# Mutating a minibinder against a DUF1902 domain-containing protein

The site on this Actinomycetes DUF1902 domain-containing protein posed a problem of mixed chemistry. Its β-strands and adjoining loops set hydrophobic side chains among acidic ones, so a binder had to cover nonpolar surface while accommodating nearby carboxylates. All structures and effects on binding described here were computed, not measured in a laboratory.

Target sequence: MSSPRPRGAPSTLIVEVDYIEPGRWIVAIDAPGGSFSTETNAASKVEAAARAAIAEVLRVVDVELVFVGFDGRPWSPSATD

Starting 91-residue minibinder: QLIDVDGRVVRVFQGGRLVDRFAFKRPESAARFFGFNLARSMGSEEELRAQLERNRDVALRIFGSEEAVRRFFDQVIAAWERRQARLAAAQ

The two are predicted to dock like this:
């Protein structure tokens, strides 16, 4: 990808996060043109894993991400912060 | 495409052939992965419900009651519906 698209490009992507078992988190992105997923070993690494997959598959950076859990609620890596 | 759960293992079939196999530490983990992938991969509610029903006996052994299975299936269907709404809104 040599340049950003001039119009119609999504500014926000929804990232679905699911805890499977200790050390196994699934991170899934739904984008125009298709869905893809990746996995990481810690909640604190979920955003980085999502951004790496988005860069690899969609060839975009600086996209706004909204994280949701499998229950549809907003998700964050920390219960205290 | 057909996704199947058996104990701690999830198998993915395409055209009747095994194309992926995932092993987990606990049967509940395998069931959760199964549900997550169904919610993301099924193109219709009818197909989703059919695949859930195909795996009902295994889910019953994993979760231990009809009520727990129903709650799990309802969660998967709701996740599928939320995803469909997100995809439609992104158009």
């Amino acid at each position: 990808m040599s340049s950003p698209r001039p119009r119609g490009a999504p500014s926000t992507l929804i990232v679905e996060v699911d805890y499977i078992e200790p050390g196994r988190w699934i991170v899934a992105i739904d984008a125009p043109g298709g869905s893809f997923s990746t996995e990481t070993n810690a909640a604190s690494k979920v955003e980085a894993a999502a951004r790496a997959a988005i860069a690899e598959v969609l060839r975009v950076v600086d996209v706004e991400l909204v994280f949701v859990g499998f229950d549809g609620r907003p998700w964050s890596p920390s219960a205290t912060d | 495409q057909l996704i199947d759960v058996d104990g701690r293992v999830v198998r993915v079939f395409q055209g009747g052939r095994l194309v992926d196999r995932f092993a987990f530490k606990r049967p509940e983990s395998a069931a959760r992965f199964f549900g997550f992938n169904l919610a993301r991969s099924m193109g219709s509610e009818e197909e989703l419900r059919a695949q859930l029903e195909r795996n009902r006996d295994v889910a019953l052994r994993i979760f231990g009651s009809e009520e727990a299975v129903r709650r799990f299936f309802d969660q998967v269907i709701a996740a599928w519906e939320r995803r469909q709404a997100r995809l439609a809104a992104a158009q």

Each trial mutated the reference, meaning the best design up to that point, initially the starting sequence. Mutations are always in the binder, and target residues are identified as such.

## Trial 1: G35Y

G35Y replaced a helix 1 glycine that only grazed target F70. Predicted affinity decreased sharply. The variant had no reliable docked structure, and one possibility is that this position lacked room for a side chain.

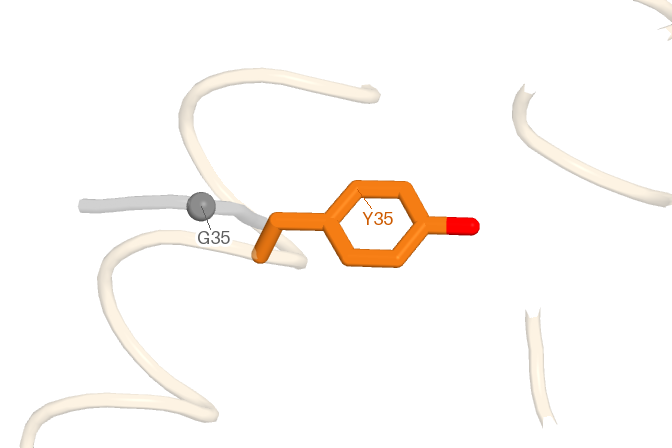
G35Y overlaid on the reference pose, with the old side chain in gray, the new in orange and no target residue (blue in later close-ups) near enough to draw. Here and below, any dashes link polar atoms that lie close in one sampled model; the text counts only contacts that most of the models share.

## Trial 2: R40G/R83N

R40G/R83N replaced two arginines that formed salt bridges with target D30. R40, in helix 1, also lay against target A28, while R83, in helix 3, hydrogen-bonded to target S35. The pair was predicted to diminish binding greatly, and the binder could not be placed with confidence. Loss of positive charge around D30 was a likely cause, although glycine may also have destabilized the helix.

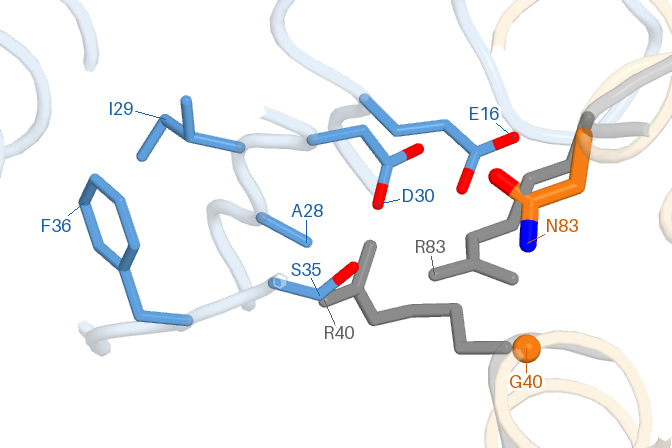
R40G/R83N overlaid on the reference pose near target E16, A28, D30 and S35.

## Trial 3: F24T

F24T changed a loop phenylalanine that rested against target I20, E21 and R24. A large decrease in predicted affinity followed, with no dependable binding mode. Small, polar threonine probably could not cover I20 and the aliphatic parts of its neighbors as the phenyl ring had.

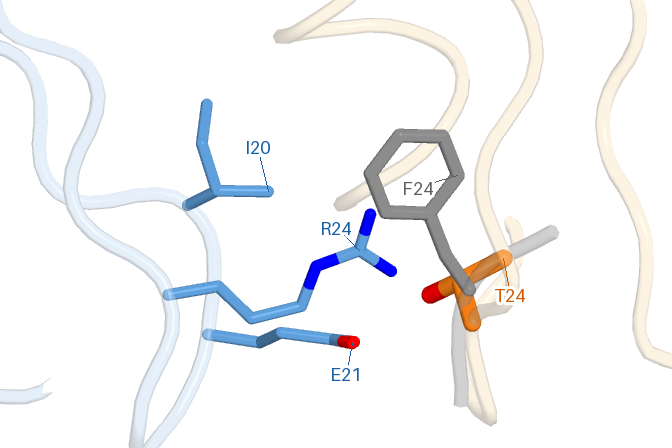
F24T overlaid on the reference pose beside target I20, E21 and R24.

## Trial 4: A79V

A79V enlarged a helix 3 alanine in contact with target F70. This was predicted to diminish binding severely, leaving the complex uncertain. Valine may have crowded the aromatic ring, and its β-branched side chain is also less suited to a helix.

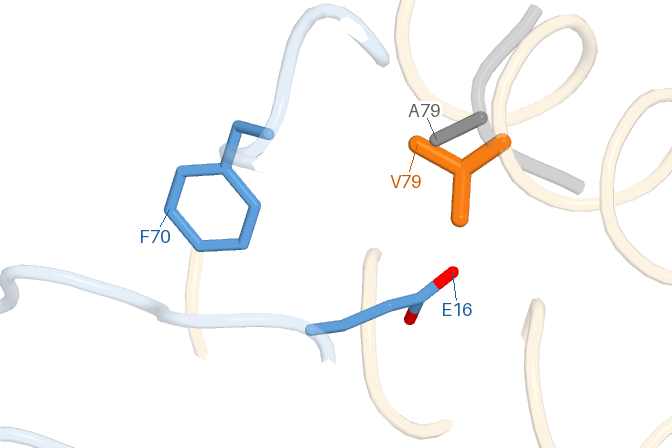
A79V with target E16 and F70.

## Trial 5: R32P/R86V

R32P/R86V altered helices 1 and 3. R32 paired with target D18, hydrogen-bonded to the target Y19 backbone and touched target I20, while R86 bridged target E16 and D30 and lay over target I14. Predicted affinity decreased steeply, and no convincing complex emerged. Neither replacement could form salt bridges, and proline may have disrupted helix 1, but their effects could not be separated.

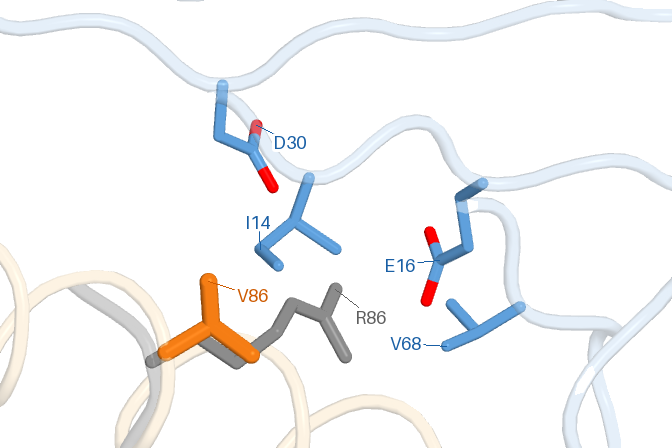
R86V overlaid on the reference pose near target I14, E16, D30 and V68.

## Trial 6: R32N/L87H

R32N/L87H exchanged the arginine that reached target D18, Y19 and I20, along with a helix 3 leucine resting on target D30. The combination was predicted to diminish binding. N32 merely brushed I20, while H87 hydrogen-bonded to D30. Binder R83 gained a salt bridge to target E16, but binder R40 lost its bridge to D30, and binder F36 lost contact with target E16 and A28. The new polar contacts apparently did not offset these losses.

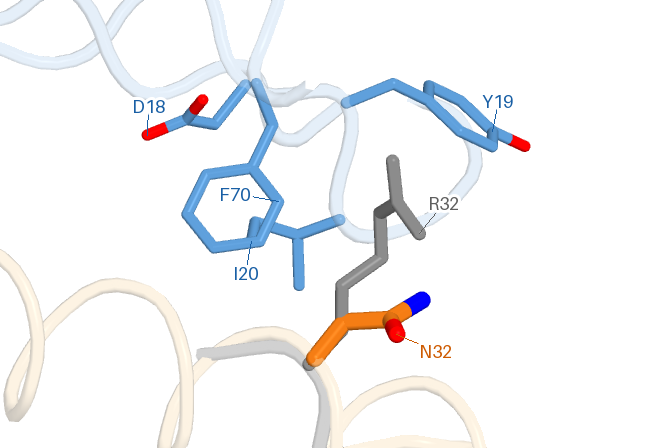
R32N with target D18, Y19, I20 and F70.

## Trial 7: F24Y/V76M

F24Y/V76M added a hydroxyl to the ring lying against target I20, E21 and R24, and lengthened a helix 3 residue that scarcely reached target F70. Predicted affinity decreased markedly, and the docking became unreliable. Either a poorly accommodated hydroxyl or crowding by methionine could have been responsible.

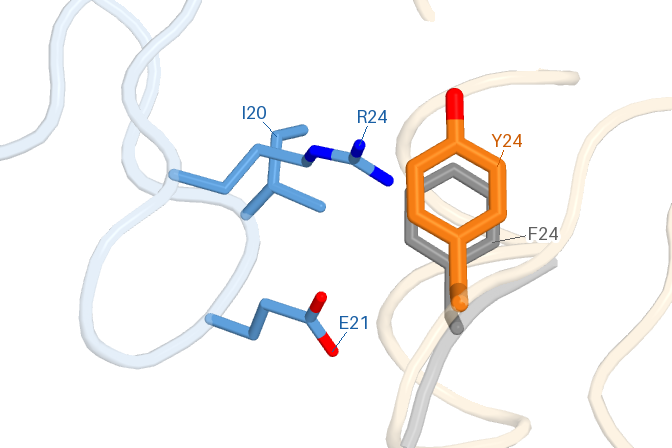
F24Y with target I20, E21 and R24.

## Trial 8: R82K

R82K preserved the charge of a helix 3 residue that hydrogen-bonded to the target F70 backbone and lay along target D71 and G72. The mutation was predicted to diminish binding substantially. K82 bonded to the D71 backbone instead. Binder R32 lost its polar contacts with target D18 and Y19, and binder Q75 separated from F70. Arginine's reach and broad guanidinium group, beyond its charge, probably helped to position the binder.

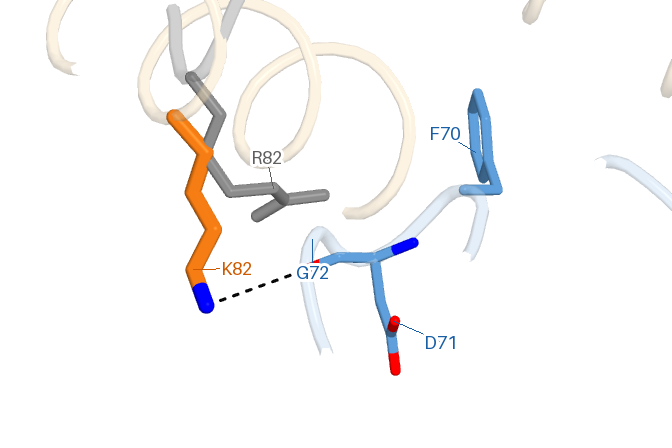
R82K with target F70, D71 and G72.

## Trial 9: G35S

G35S placed a small polar side chain on the helix 1 glycine at the fringe of target F70. Predicted affinity decreased heavily, with no trustworthy placement of the binder. Together with the tyrosine result, this suggested a need for glycine, perhaps for close packing within the binder. The faint target contact alone did not explain it.

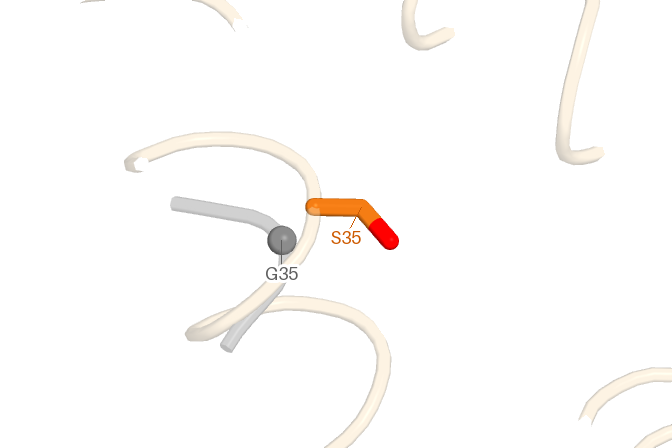
G35S, with no target residue near enough to draw.

## Trial 10: V58S/Q75K

V58S/Q75K changed a helix 2 valine without persistent target contacts and a helix 3 glutamine touching target F70. The pair was predicted to boost binding and became the reference. K75 still lay against F70, and S58 made no lasting target contact. Added positive charge may have suited the acidic site, but the contacts did not explain the gain or assign it to either mutation.

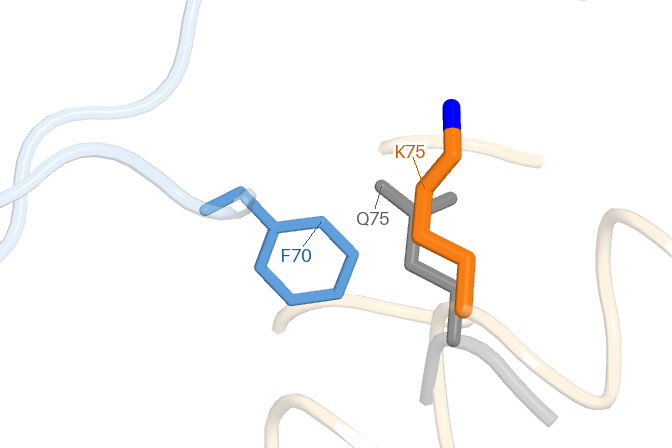
Q75K with target F70.

## Trial 11: F24W/R26K

F24W/R26K enlarged the loop ring against target I20, E21 and R24 and replaced a nearby arginine that grazed E21. Predicted affinity decreased. Both new residues kept their predecessors' contacts, and binder R32 gained a hydrogen bond to the I20 backbone. The contacts therefore offered no explanation, although the larger indole may have fitted less well.

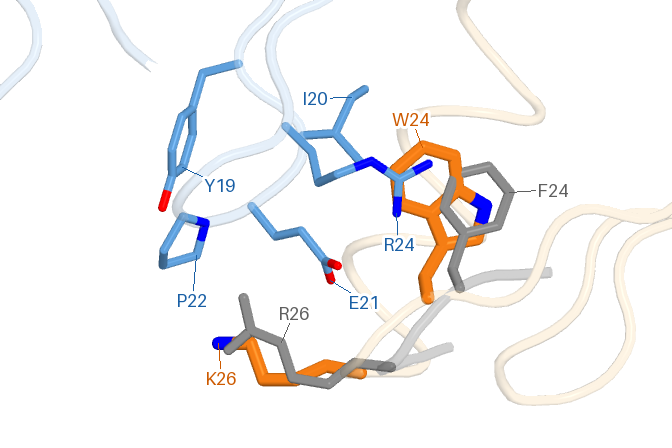
F24W/R26K with target I20, E21, P22 and R24.

## Trial 12: F24Y/K25R

F24Y/K25R combined tyrosine at the position facing target I20, E21 and R24 with replacement of the next lysine, which lay against E21 and formed a backbone hydrogen bond to it. These mutations were predicted to diminish binding strongly. Y24 retained the ring contacts, whereas R25 kept only the backbone bond. Binder K75 left target F70, and binder R40 gained a hydrogen bond to target S35. Every variant at position 24 had fared worse, suggesting a specific fit for phenylalanine, although only threonine was tested alone.

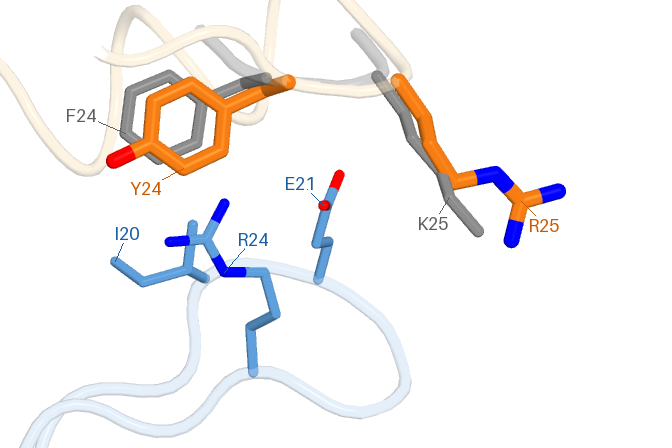
F24Y/K25R with target I20, E21 and R24.

## Trial 13: S29G

S29G removed a helix 1 side chain that touched target I20 and E21 and hydrogen-bonded to both, to I20 through its backbone. Predicted affinity increased, and the mutation was carried forward. G29 made only faint contact, but its binder neighbors formed new hydrogen bonds: K25 to the target P22 backbone, R26 through its own backbone to E21, and R32 to the I20 backbone. Removing serine probably let the loop settle closer to the target.

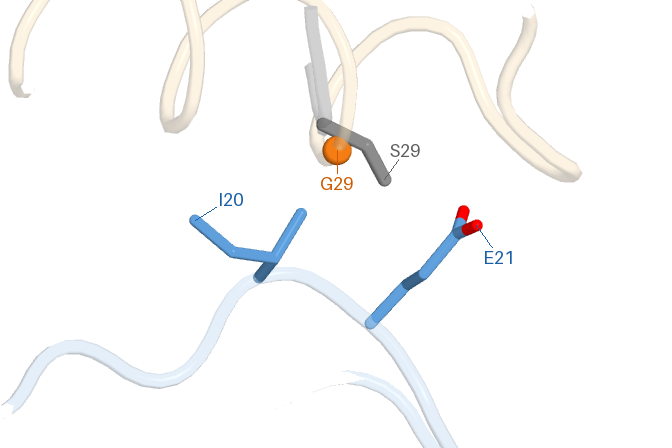
S29G with target I20 and E21.

## Trial 14: K75F/A79P

K75F/A79P replaced two helix 3 residues in contact with target F70. The result was a large decrease in predicted affinity, with no well-defined complex. Proline may have distorted the helix and, like valine earlier, fitted poorly against F70. The effect of phenylalanine at position 75 remained unresolved.

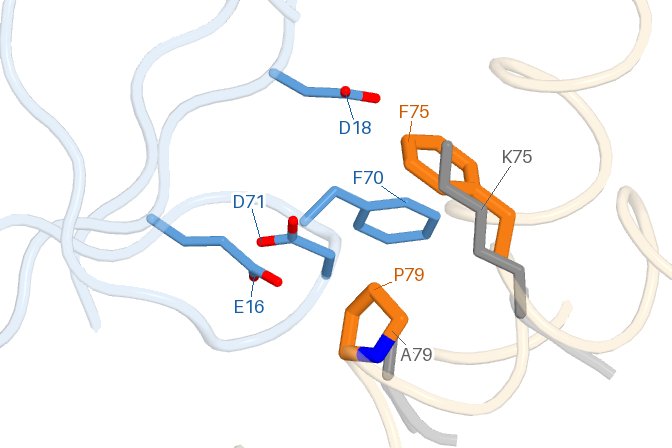
K75F/A79P overlaid on the reference pose near target E16, D18, F70 and D71.

## Trial 15: R26Y/R86Y

R26Y/R86Y made two arginines aromatic. R26 touched target P22 and formed a backbone bond to target E21, while R86 covered target I14 and paired with target E16 and D30. The double mutation was predicted to diminish binding considerably. Y26 kept the loop contacts, and Y86 touched I14 and D30 and bonded to the D30 backbone, but the salt bridges were gone. Binder K25 also lost its bond to P22, and binder L87 left D30. Neutral rings probably complemented this acidic surface less well.

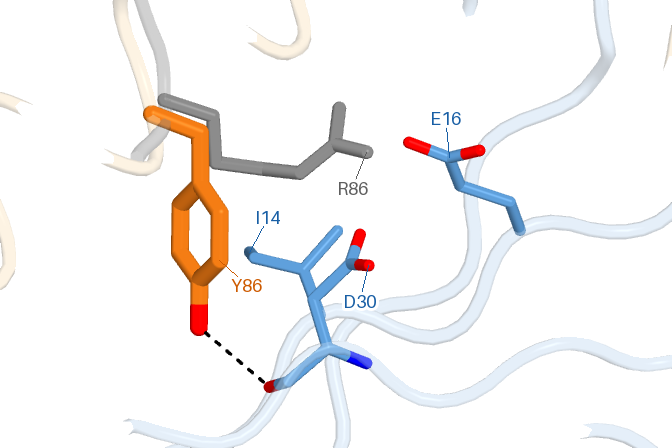
R86Y with target I14, E16 and D30.

## Trial 16: K25D/K75Q

K25D/K75Q reversed the charge of the loop lysine that hydrogen-bonded to target E21 and P22, and restored glutamine beside target F70. Predicted affinity was essentially unchanged, so the reference was retained. D25 kept the backbone bond to E21 despite the proximity of like charges, but lost the P22 bond. Q75 still touched F70, although binder F36 no longer did. Unless the mutations offset each other, neither lysine's charge appeared essential.

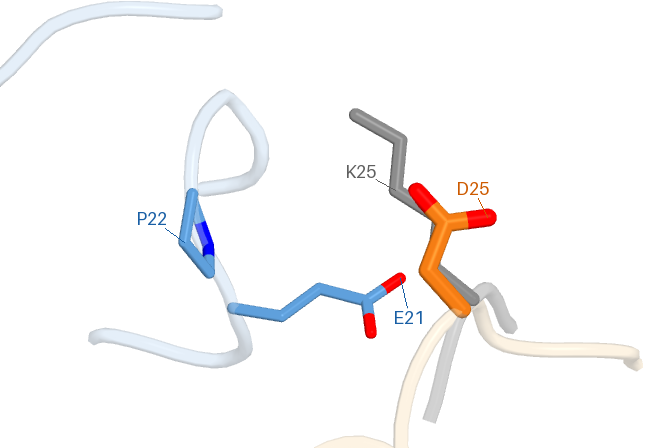
K25D with target E21 and P22.

## Trial 17: A23R/A59L

A23R/A59L changed a strand 3 alanine whose backbone hydrogen-bonded to target R24 and a helix 2 alanine with no sustained target contact. Together they were predicted to boost binding, and both entered the reference. R23 preserved the backbone bond, L59 formed no stable target contact, and binder R32 lost its bond to the target I20 backbone. These contacts did not account for the gain, which might have reflected overall charge or packing within the binder.

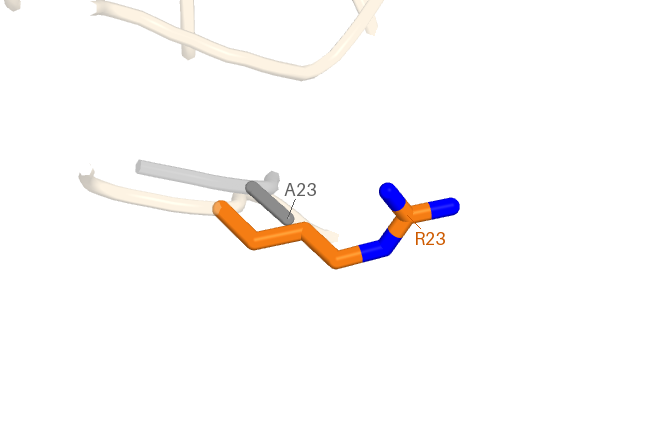
A23R, with no target residue near enough to draw.

## Trial 18: R32L/F36G

R32L/F36G altered two helix 1 residues. R32 engaged target D18, Y19 and I20, and F36 spanned target E16, D18, I26, A28 and F70. Predicted affinity decreased drastically, and no credible bound arrangement remained. Losing a salt bridge and a central aromatic ring together probably undermined the interface, though neither mutation was isolated.

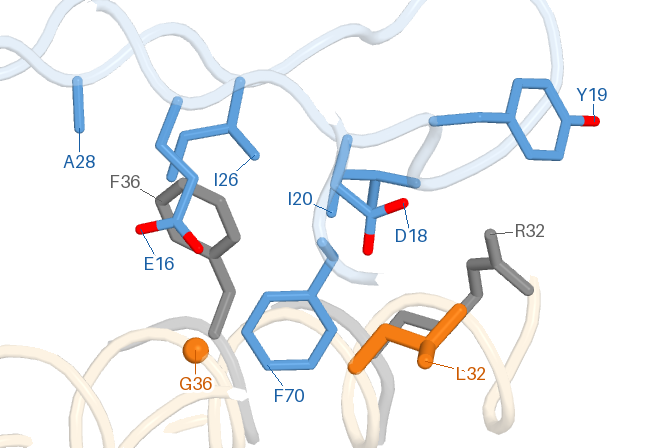
R32L/F36G overlaid on the reference pose near target D18, I20, I26, A28 and F70.

## Final design and preferences of the site

The best design came from trial 17 and carried A23R/S29G/V58S/A59L/Q75K. Its interface was modelled with confidence, and its predicted affinity was far higher than that of the starting design.

Final sequence: QLIDVDGRVVRVFQGGRLVDRFRFKRPEGAARFFGFNLARSMGSEEELRAQLERNRDSLLRIFGSEEAVRRFFDKVIAAWERRQARLAAAQ

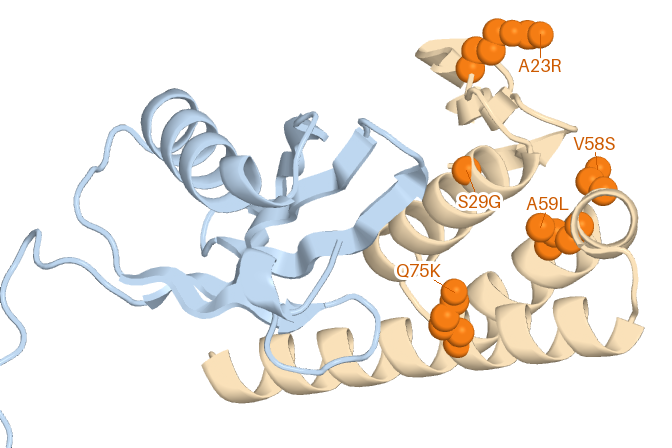
The final complex, with the target in pale blue, the binder in pale orange and side chains that differ from the start as orange spheres.

The predictions favored a phenylalanine-rich contact surface bordered by arginines. Binder F24, F33 and F36 covered the patch formed by target I20, I26, A28 and F70, although F33 was never varied. Binder R32 paired with target D18, binder R40, R83 and R86 served target E16 and D30, and binder R82 held the backbone of the target F70 loop. Apart from R82, these arginines were tested only in double mutations.

Small residues were preferred at binder G29, G35 and A79. Positions 23 and 25 hydrogen-bonded through their backbones to target R24 and E21 and appeared more tolerant of side-chain changes. The predictions argued against replacing F24, enlarging G35 or A79, putting proline in the interface helices, or exchanging the interface arginines, even for lysine at position 82.